# Mutating a helical minibinder against ClpS

The target is the bacterial ATP-dependent Clp protease adapter protein ClpS.

Target sequence: MSTEVLEKRSTSTVRKPAPRYRVLLHNDDFNTMEYVVQTLMKAVAGMTQPQAVNIMMEAHTNGVALVITCALEPAEFYCETLKNHGLSSTIEPDE

Starting binder: DEEEEKEEEAEELGKKLFLVLRMAFRLDRVKRAIEKARKKIAEKSPGSEEAEKIIKIMDEILEVIREEIKFLEEEWKRLKKALEAQ

Predicted starting complex, target first:
């Protein structure tokens, strides 16, 4: 747990870390491997095919995989986008 | 020398990883095709003795495919870990 979470105001402004959220992809047997990969690439800007393949395979082997870590609002958007495409996704605080 | 040997090892692991992924994706396509056909047969011929026999064969094939995909997923995990240790 980071001690920099607390906001302090003394002689200078100390910025606290922005809350971070992990977007998770859960394994499901409904969608094909190919569809999951293509959907991840469409949903997450800048995601390459090798990255999407690794995320899909990790979800298959471990039951869950990290898609991206970001601020709450983008995380909610990514999660809802993945759900709207039929994938199983959740978000959780990054500690 | 040692550095050249490490590079050759990493390249070989990468080739194996690619083959494992290719096989997994291909088996997944076959699994989906069989699942789609199974659903269609069940919907069009409910209660048919012939349909039930075909579905049973499809389920046996699906089980083998699922087991092989699981094996390939474990191989992917092993190869990826070995590649990261390079």
């Amino acid at each position: 747990m980071s001690t920099e979470v607390l906001e302090k105001r003394s002689t200078s402004t100390v910025r606290k870390p922005a809350p971070r959220y992990r977007v998770l992809l859960h394994n499901d047997d409904f969608n094909t491997m190919e569809y999951v990969v293509q959907t991840l690439m469409k949903a997450v800007a800048g995601m390459t095919q090798p990255q999407a393949v690794n995320i899909m395979m990790e979800a298959h082997t471990n039951g869950v995989a990290l898609v991206i870590t970001c601020a709450l609002e983008p995380a909610e958007f990514y999660c809802e986008t993945l759900k709207n495409h039929g994938l199983s996704s959740t978000i959780e605080p990054d500690e | 020398d040692e550095e050249e040997e490490k590079e050759e090892e990493a390249e070989e692991l990468g080739k194996k990883l690619f083959l494992v992924l290719r096989m997994a994706f291909r088996l997944d396509r076959v699994k989906r095709a069989i699942e789609k056909a199974r659903k269609k047969i069940a919907e069009k011929s409910p209660g048919s003795e012939e349909a039930e026999k075909i579905i049973k064969i499809m389920d046996e094939i699906l089980e083998v495919i699922r087991e092989e995909i699981k094996f390939l997923e474990e191989e992917w995990k092993r190869l990826k870990k070995a590649l990261e240790a390079q």

All structures here are computed, and every change in binding is predicted rather than measured.

## Step 1: W76S

W76S, in the binder's second helix, is expected to reduce affinity sharply relative to the starting design, our first reference. The tryptophan lies against target N54, M57, E58 and T61. Serine is small and polar, and with it the binder cannot be placed reliably on ClpS. The broad indole ring probably supplies a packing surface that serine cannot replace, and W76 stays.

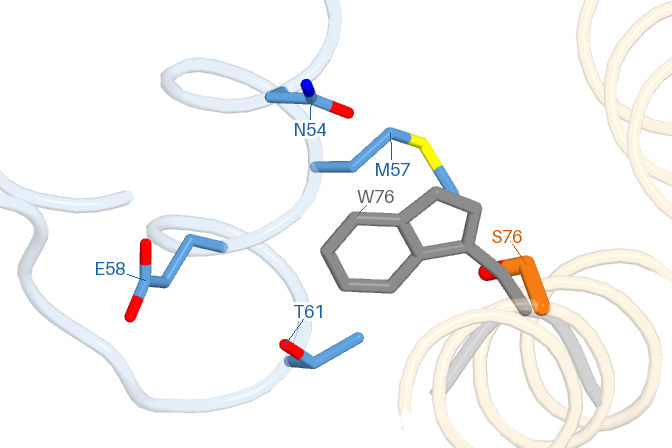
W76S laid onto the reference pose, with the old side chain in gray, the new one in orange and target N54, M57, E58 and T61 in blue. Each close-up shows one of several predicted models, with close polar atoms joined by dashes; the text follows the consensus of the predictions, so the two can differ.

## Step 2: E35K

With E35K in its first helix, the design is a poorer predicted binder. Binder E35 has no consistent partner on the target, yet the lysine variant has an uncertain binding mode, so the contacts do not explain the result. Reversing the charge may disturb electrostatics within the binder or at longer range. The mutation is dropped.

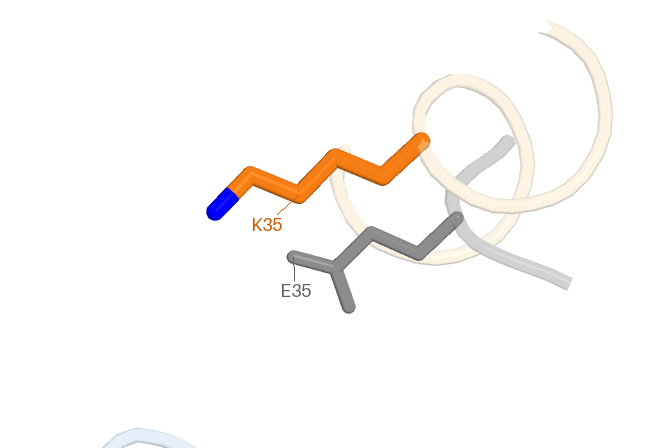
E35K, with no target residue near enough to be drawn.

## Step 3: K39R/K80A

K39R/K80A changes a lysine in each helix and is expected to enhance affinity. Binder position 39 makes no lasting contact as either lysine or arginine, and position 80 only grazes target N54 before and after.

The differences appear elsewhere. Binder W76 gains packing against target P50 and V53, while binder L21, F25 and E73 lose touch with target M57, M56 and T61, respectively. A shorter side chain at 80, a helical turn from W76, may let the indole settle differently, but neither mutation is tested alone. Both are carried forward in the new reference.

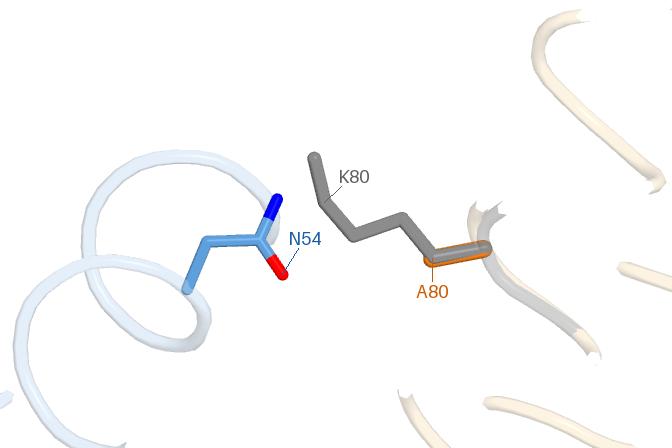
K80A beside target N54, with the old binder laid onto the new pose.

## Step 4: F25M

By the model, F25M in the first helix makes the design far less likely to bind. In the reference, the phenyl ring rests against target M33, E34 and V37, a largely nonpolar patch on a helix. The methionine variant finds no dependable position and is discarded. Methionine is hydrophobic too, but slender and flexible, which suggests that this patch needs the shape and rigidity of a ring.

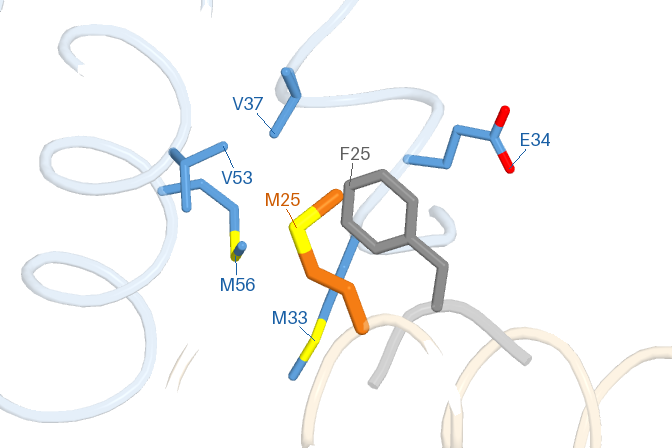
F25M among target M33, E34, V37, V53 and M56.

## Step 5: W76S

W76S, now made alongside the retained K39R/K80A, is expected to give a much weaker binder. Here the tryptophan covers target P50, V53 and M57 and forms a hydrogen bond with N54. Serine leaves the modelled complex ill defined. Although it can form hydrogen bonds, it presumably has neither the reach nor the nonpolar area for this site. The reference is unchanged.

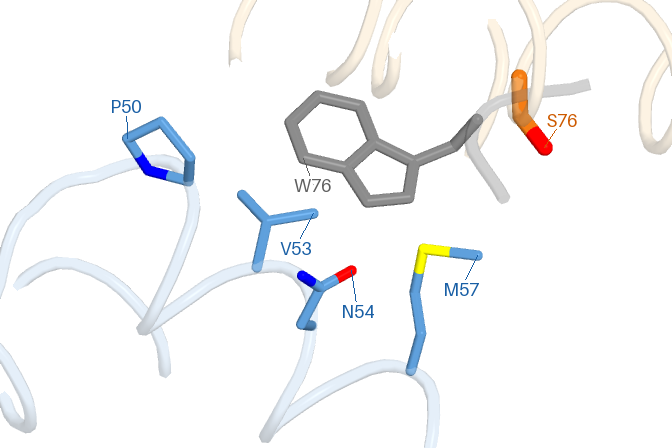
W76S facing target P50, V53, N54 and M57.

## Step 6: F25L/R29K

The first-helix pair F25L/R29K yields a far poorer predicted binder and is not kept. Beforehand, binder F25 sits on target M33, E34 and V37, and binder R29 just brushes E34. Afterward, no contacts can be assigned with confidence. Leucine keeps hydrophobicity but loses the flat ring, while lysine keeps the charge but loses the guanidinium group. Step 4 makes position 25 a suspect, although the two effects cannot be separated.

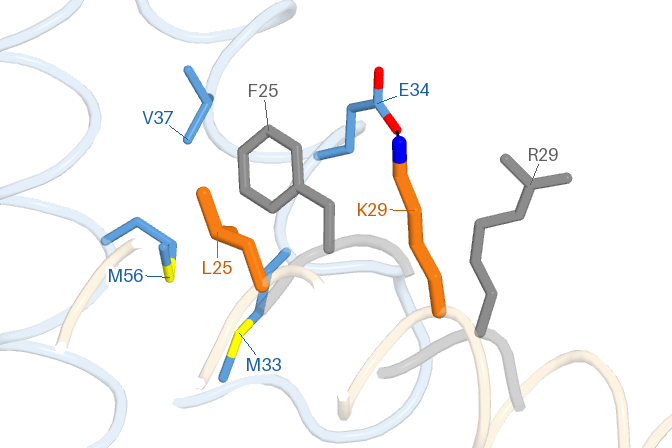
F25L/R29K with target M33, E34, V37 and M56.

## Step 7: E73I

E73I, in the second helix, leaves predicted affinity essentially unchanged. The glutamate lies against target M57 and H60 and forms a hydrogen bond with the histidine. Isoleucine retains only the M57 contact. The hydrogen bond may therefore be worth little overall, or nonpolar packing against methionine may make up for it. The reference keeps E73.

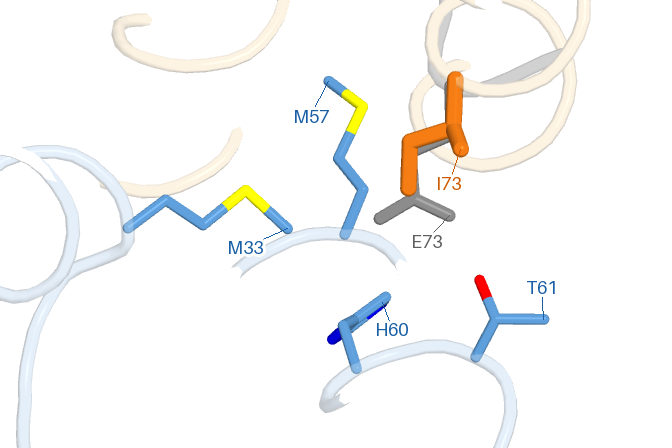
E73I near target M33, M57, H60 and T61.

## Step 8: F25G

A steep fall in affinity is expected from F25G. Glycine removes the whole side chain that meets target M33, E34 and V37, and no convincing complex emerges. The patch would be left uncovered, and glycine's flexible backbone may also destabilize the binder's first helix. F25 is retained.

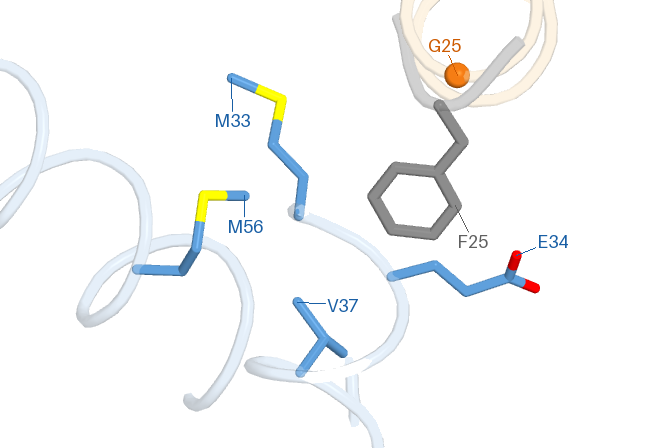
F25G laid onto the reference pose, with target M33, E34, V37 and M56.

## Step 9: D28N

The D28N variant, altered in the first helix, is much less likely to bind, according to the model. Binder D28 touches target M33 and forms a hydrogen bond with its backbone. With asparagine, the binder's placement becomes uncertain. The two side chains are nearly the same size, so chemistry is the likely cause: a charged carboxylate generally accepts a hydrogen bond from a backbone NH more strongly than a neutral amide does. The aspartate stays.

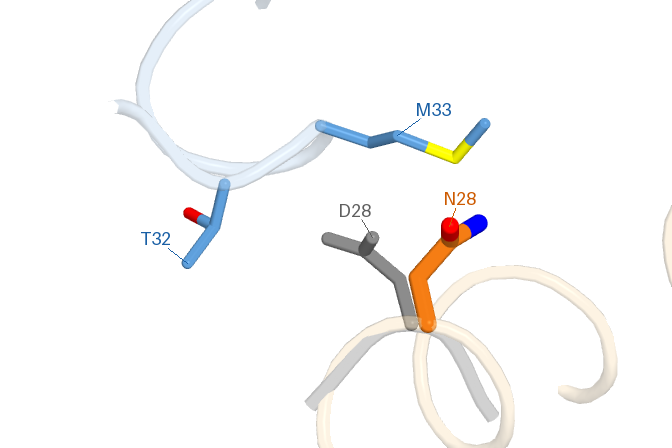
D28N laid onto the reference pose, next to target T32 and M33.

## Step 10: F25L/K77R

Combining F25L with K77R in the second helix is expected to produce a far weaker binder. In the reference, binder F25 meets target M33, E34 and V37, whereas binder K77 only skims T61. The variant has no trustworthy docked arrangement and is set aside. Both designs containing F25L fare badly, which points toward the lost ring, but leucine is never tested alone.

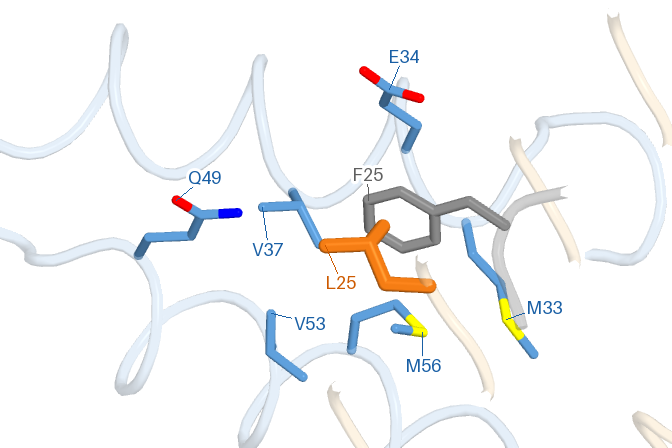
F25L surrounded by target M33, E34, V37, Q49, V53 and M56.

## Step 11: L21K/R32N

L21K/R32N, both in the first helix, is expected to reduce affinity greatly. Binder L21 leans on target V53. Binder R32 lies along target T32 and forms hydrogen bonds with the backbone of loop residues D29 and N31. The mutated binder has no clear orientation on ClpS.

Lysine brings a charge to a nonpolar contact, and asparagine is probably too short to reach the loop as arginine does. Either could account for the result, and neither is kept.

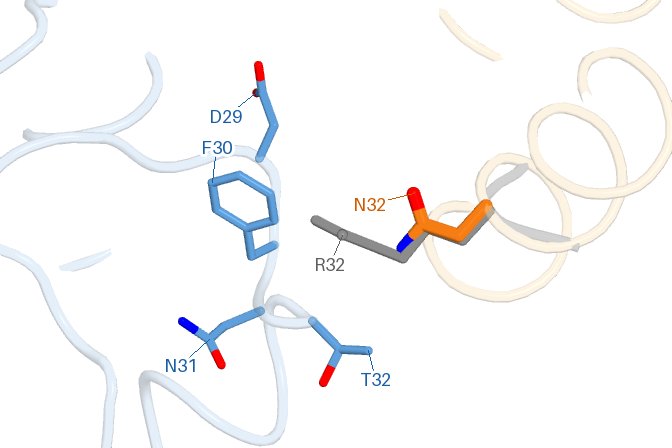
R32N laid onto the reference pose, beside target D29, F30, N31 and T32.

## Step 12: R32K/I69A

R32K/I69A makes a much poorer predicted binder. In the reference, binder R32 engages the target loop's backbone at D29 and N31, while I69, in the second helix, has only a glancing contact with target M33. The variant's interface is too uncertain to describe. Lysine preserves the charge but lacks arginine's planar array of hydrogen-bond donors, and alanine might loosen packing within the binder. The loss cannot be assigned to either alone, and the reference stands.

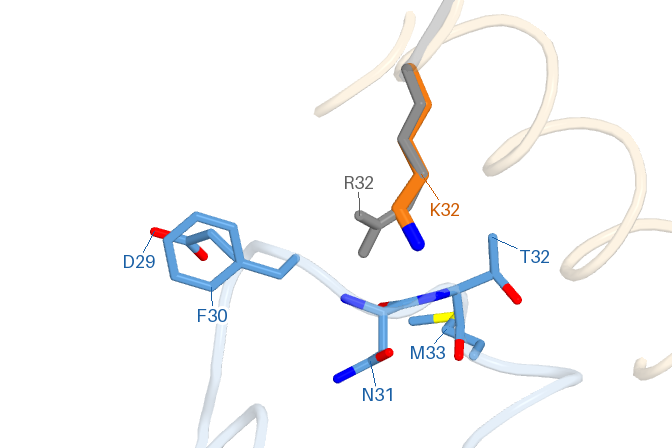
R32K laid onto the reference pose, with target D29, F30, N31, T32 and M33.

## Step 13: E73K

With E73K, the model finds binding far less likely. The glutamate contacts target M57 and H60, whereas the lysine variant adopts no well-defined position. Compare step 7, where isoleucine removes both the negative charge and the H60 hydrogen bond at no evident cost. The trouble is therefore probably what lysine adds, a long, positively charged side chain beside methionine and histidine. E73 remains.

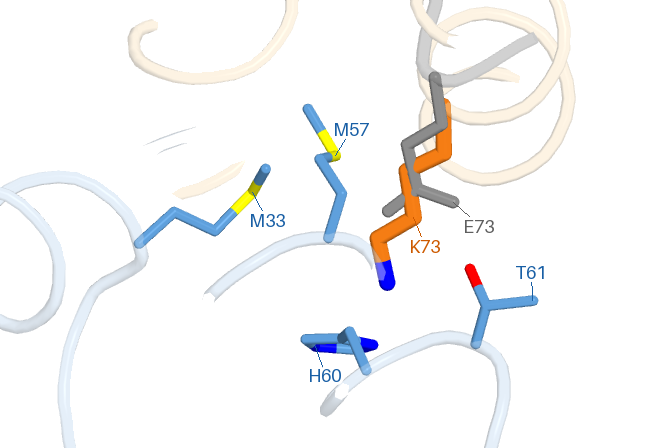
E73K close to target M33, M57, H60 and T61.

## Step 14: F25Y/E73K

F25Y/E73K is expected to be a much weaker binder than the reference. It alters both the ring on target M33, E34 and V37 and the glutamate by M57 and H60, and no reliable complex is predicted. Tyrosine's hydroxyl could be awkward to bury, but E73K is already very damaging alone, so this step says little about tyrosine. Both mutations are dropped.

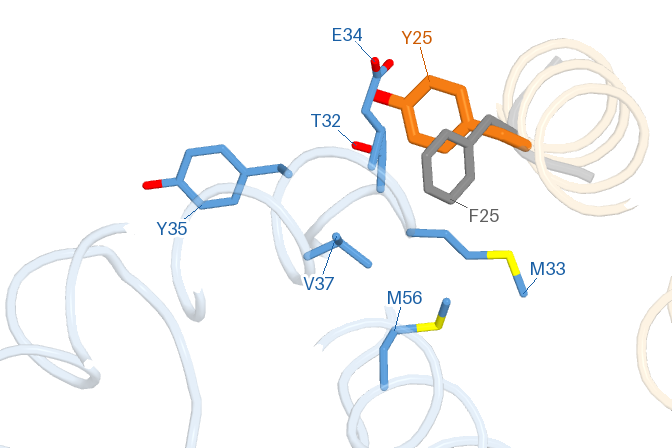
F25Y laid onto the reference pose, amid target T32, M33, E34, Y35, V37 and M56.

## Step 15: F18N

F18N, in the first helix, gives a better predicted binder. The phenylalanine has no persistent contact with ClpS, while the asparagine lightly touches target Q49. Elsewhere, binder K77 comes to rest on target M57, and binder E73 loses its hydrogen bond to H60.

A small amide may suit the polar edge near Q49 better than a bulky ring with no partner, although so light a contact explains the gain only in part. This variant becomes the reference.

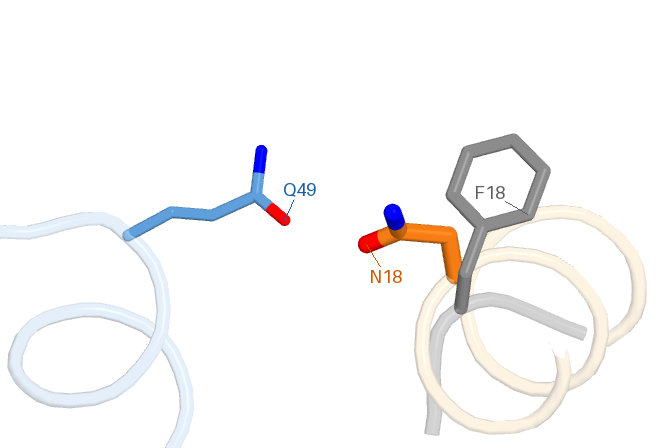
F18N next to target Q49.

## Step 16: F25M

Repeated on the reference carrying N18, F25M is expected to reduce affinity severely. The phenyl ring still lies on target M33, E34 and V37, and methionine again leaves the binding mode unresolved. The same result in two backgrounds strengthens the inference that hydrophobicity alone is not enough here. F25 stays.

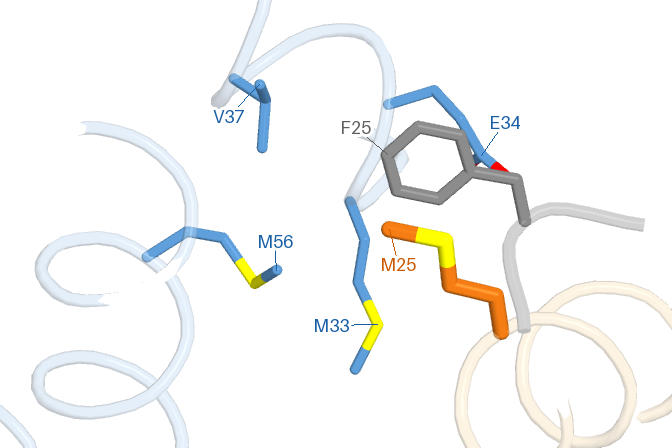
F25M opposite target M33, E34, V37 and M56.

## The final design: F18N/K39R/K80A

The best design is the reference from step 15, which is expected to be a far stronger binder than the starting design and has a confidently modelled interface.

Final binder: DEEEEKEEEAEELGKKLNLVLRMAFRLDRVKRAIEKARRKIAEKSPGSEEAEKIIKIMDEILEVIREEIKFLEEEWKRLAKALEAQ

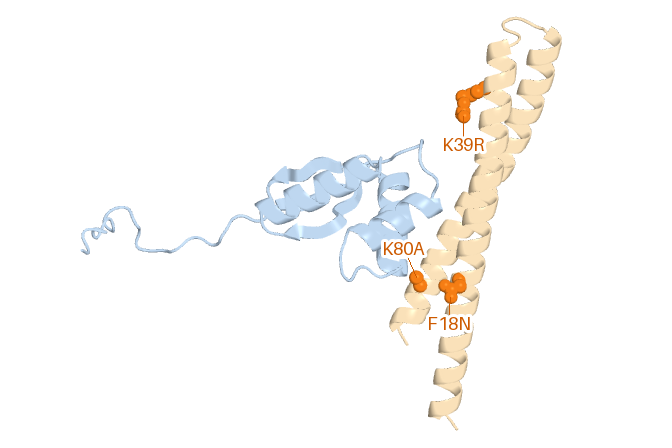
The final complex, with ClpS in pale blue, the binder in pale orange and the mutated side chains N18, R39 and A80 as orange spheres.

## What ClpS wants from a binder

The predictions favor an aromatic anchor on each binder helix: phenylalanine at 25 against target M33, E34 and V37, and tryptophan at 76 across target P50, V53, N54 and M57. They disfavor methionine or glycine at 25 and serine at 76. Leucine at 25 also looks unsuitable, though it appears only in double mutants. Binder L21 extends the packing to target Q49 and V53.

Among the polar contacts, the predictions favor aspartate at 28 for the backbone of target M33, where even asparagine is a poor substitute. In the final model, binder R32 forms hydrogen bonds with the backbone of target D29, F30 and N31, and binder R29 makes a salt bridge with target E34. Keeping both arginines is the cautious choice, since their replacements fare badly but never come alone.

Binder position 73, which ends up against target M33 and M57, accepts glutamate or isoleucine in the predictions, but not lysine. Lysine is also disfavored at binder position 35, away from any regular contact. The predicted gains come from the margins of the interface or beyond, with asparagine at 18 and the K39R/K80A pair, while the aromatic anchors and backbone-binding side chains stay in place.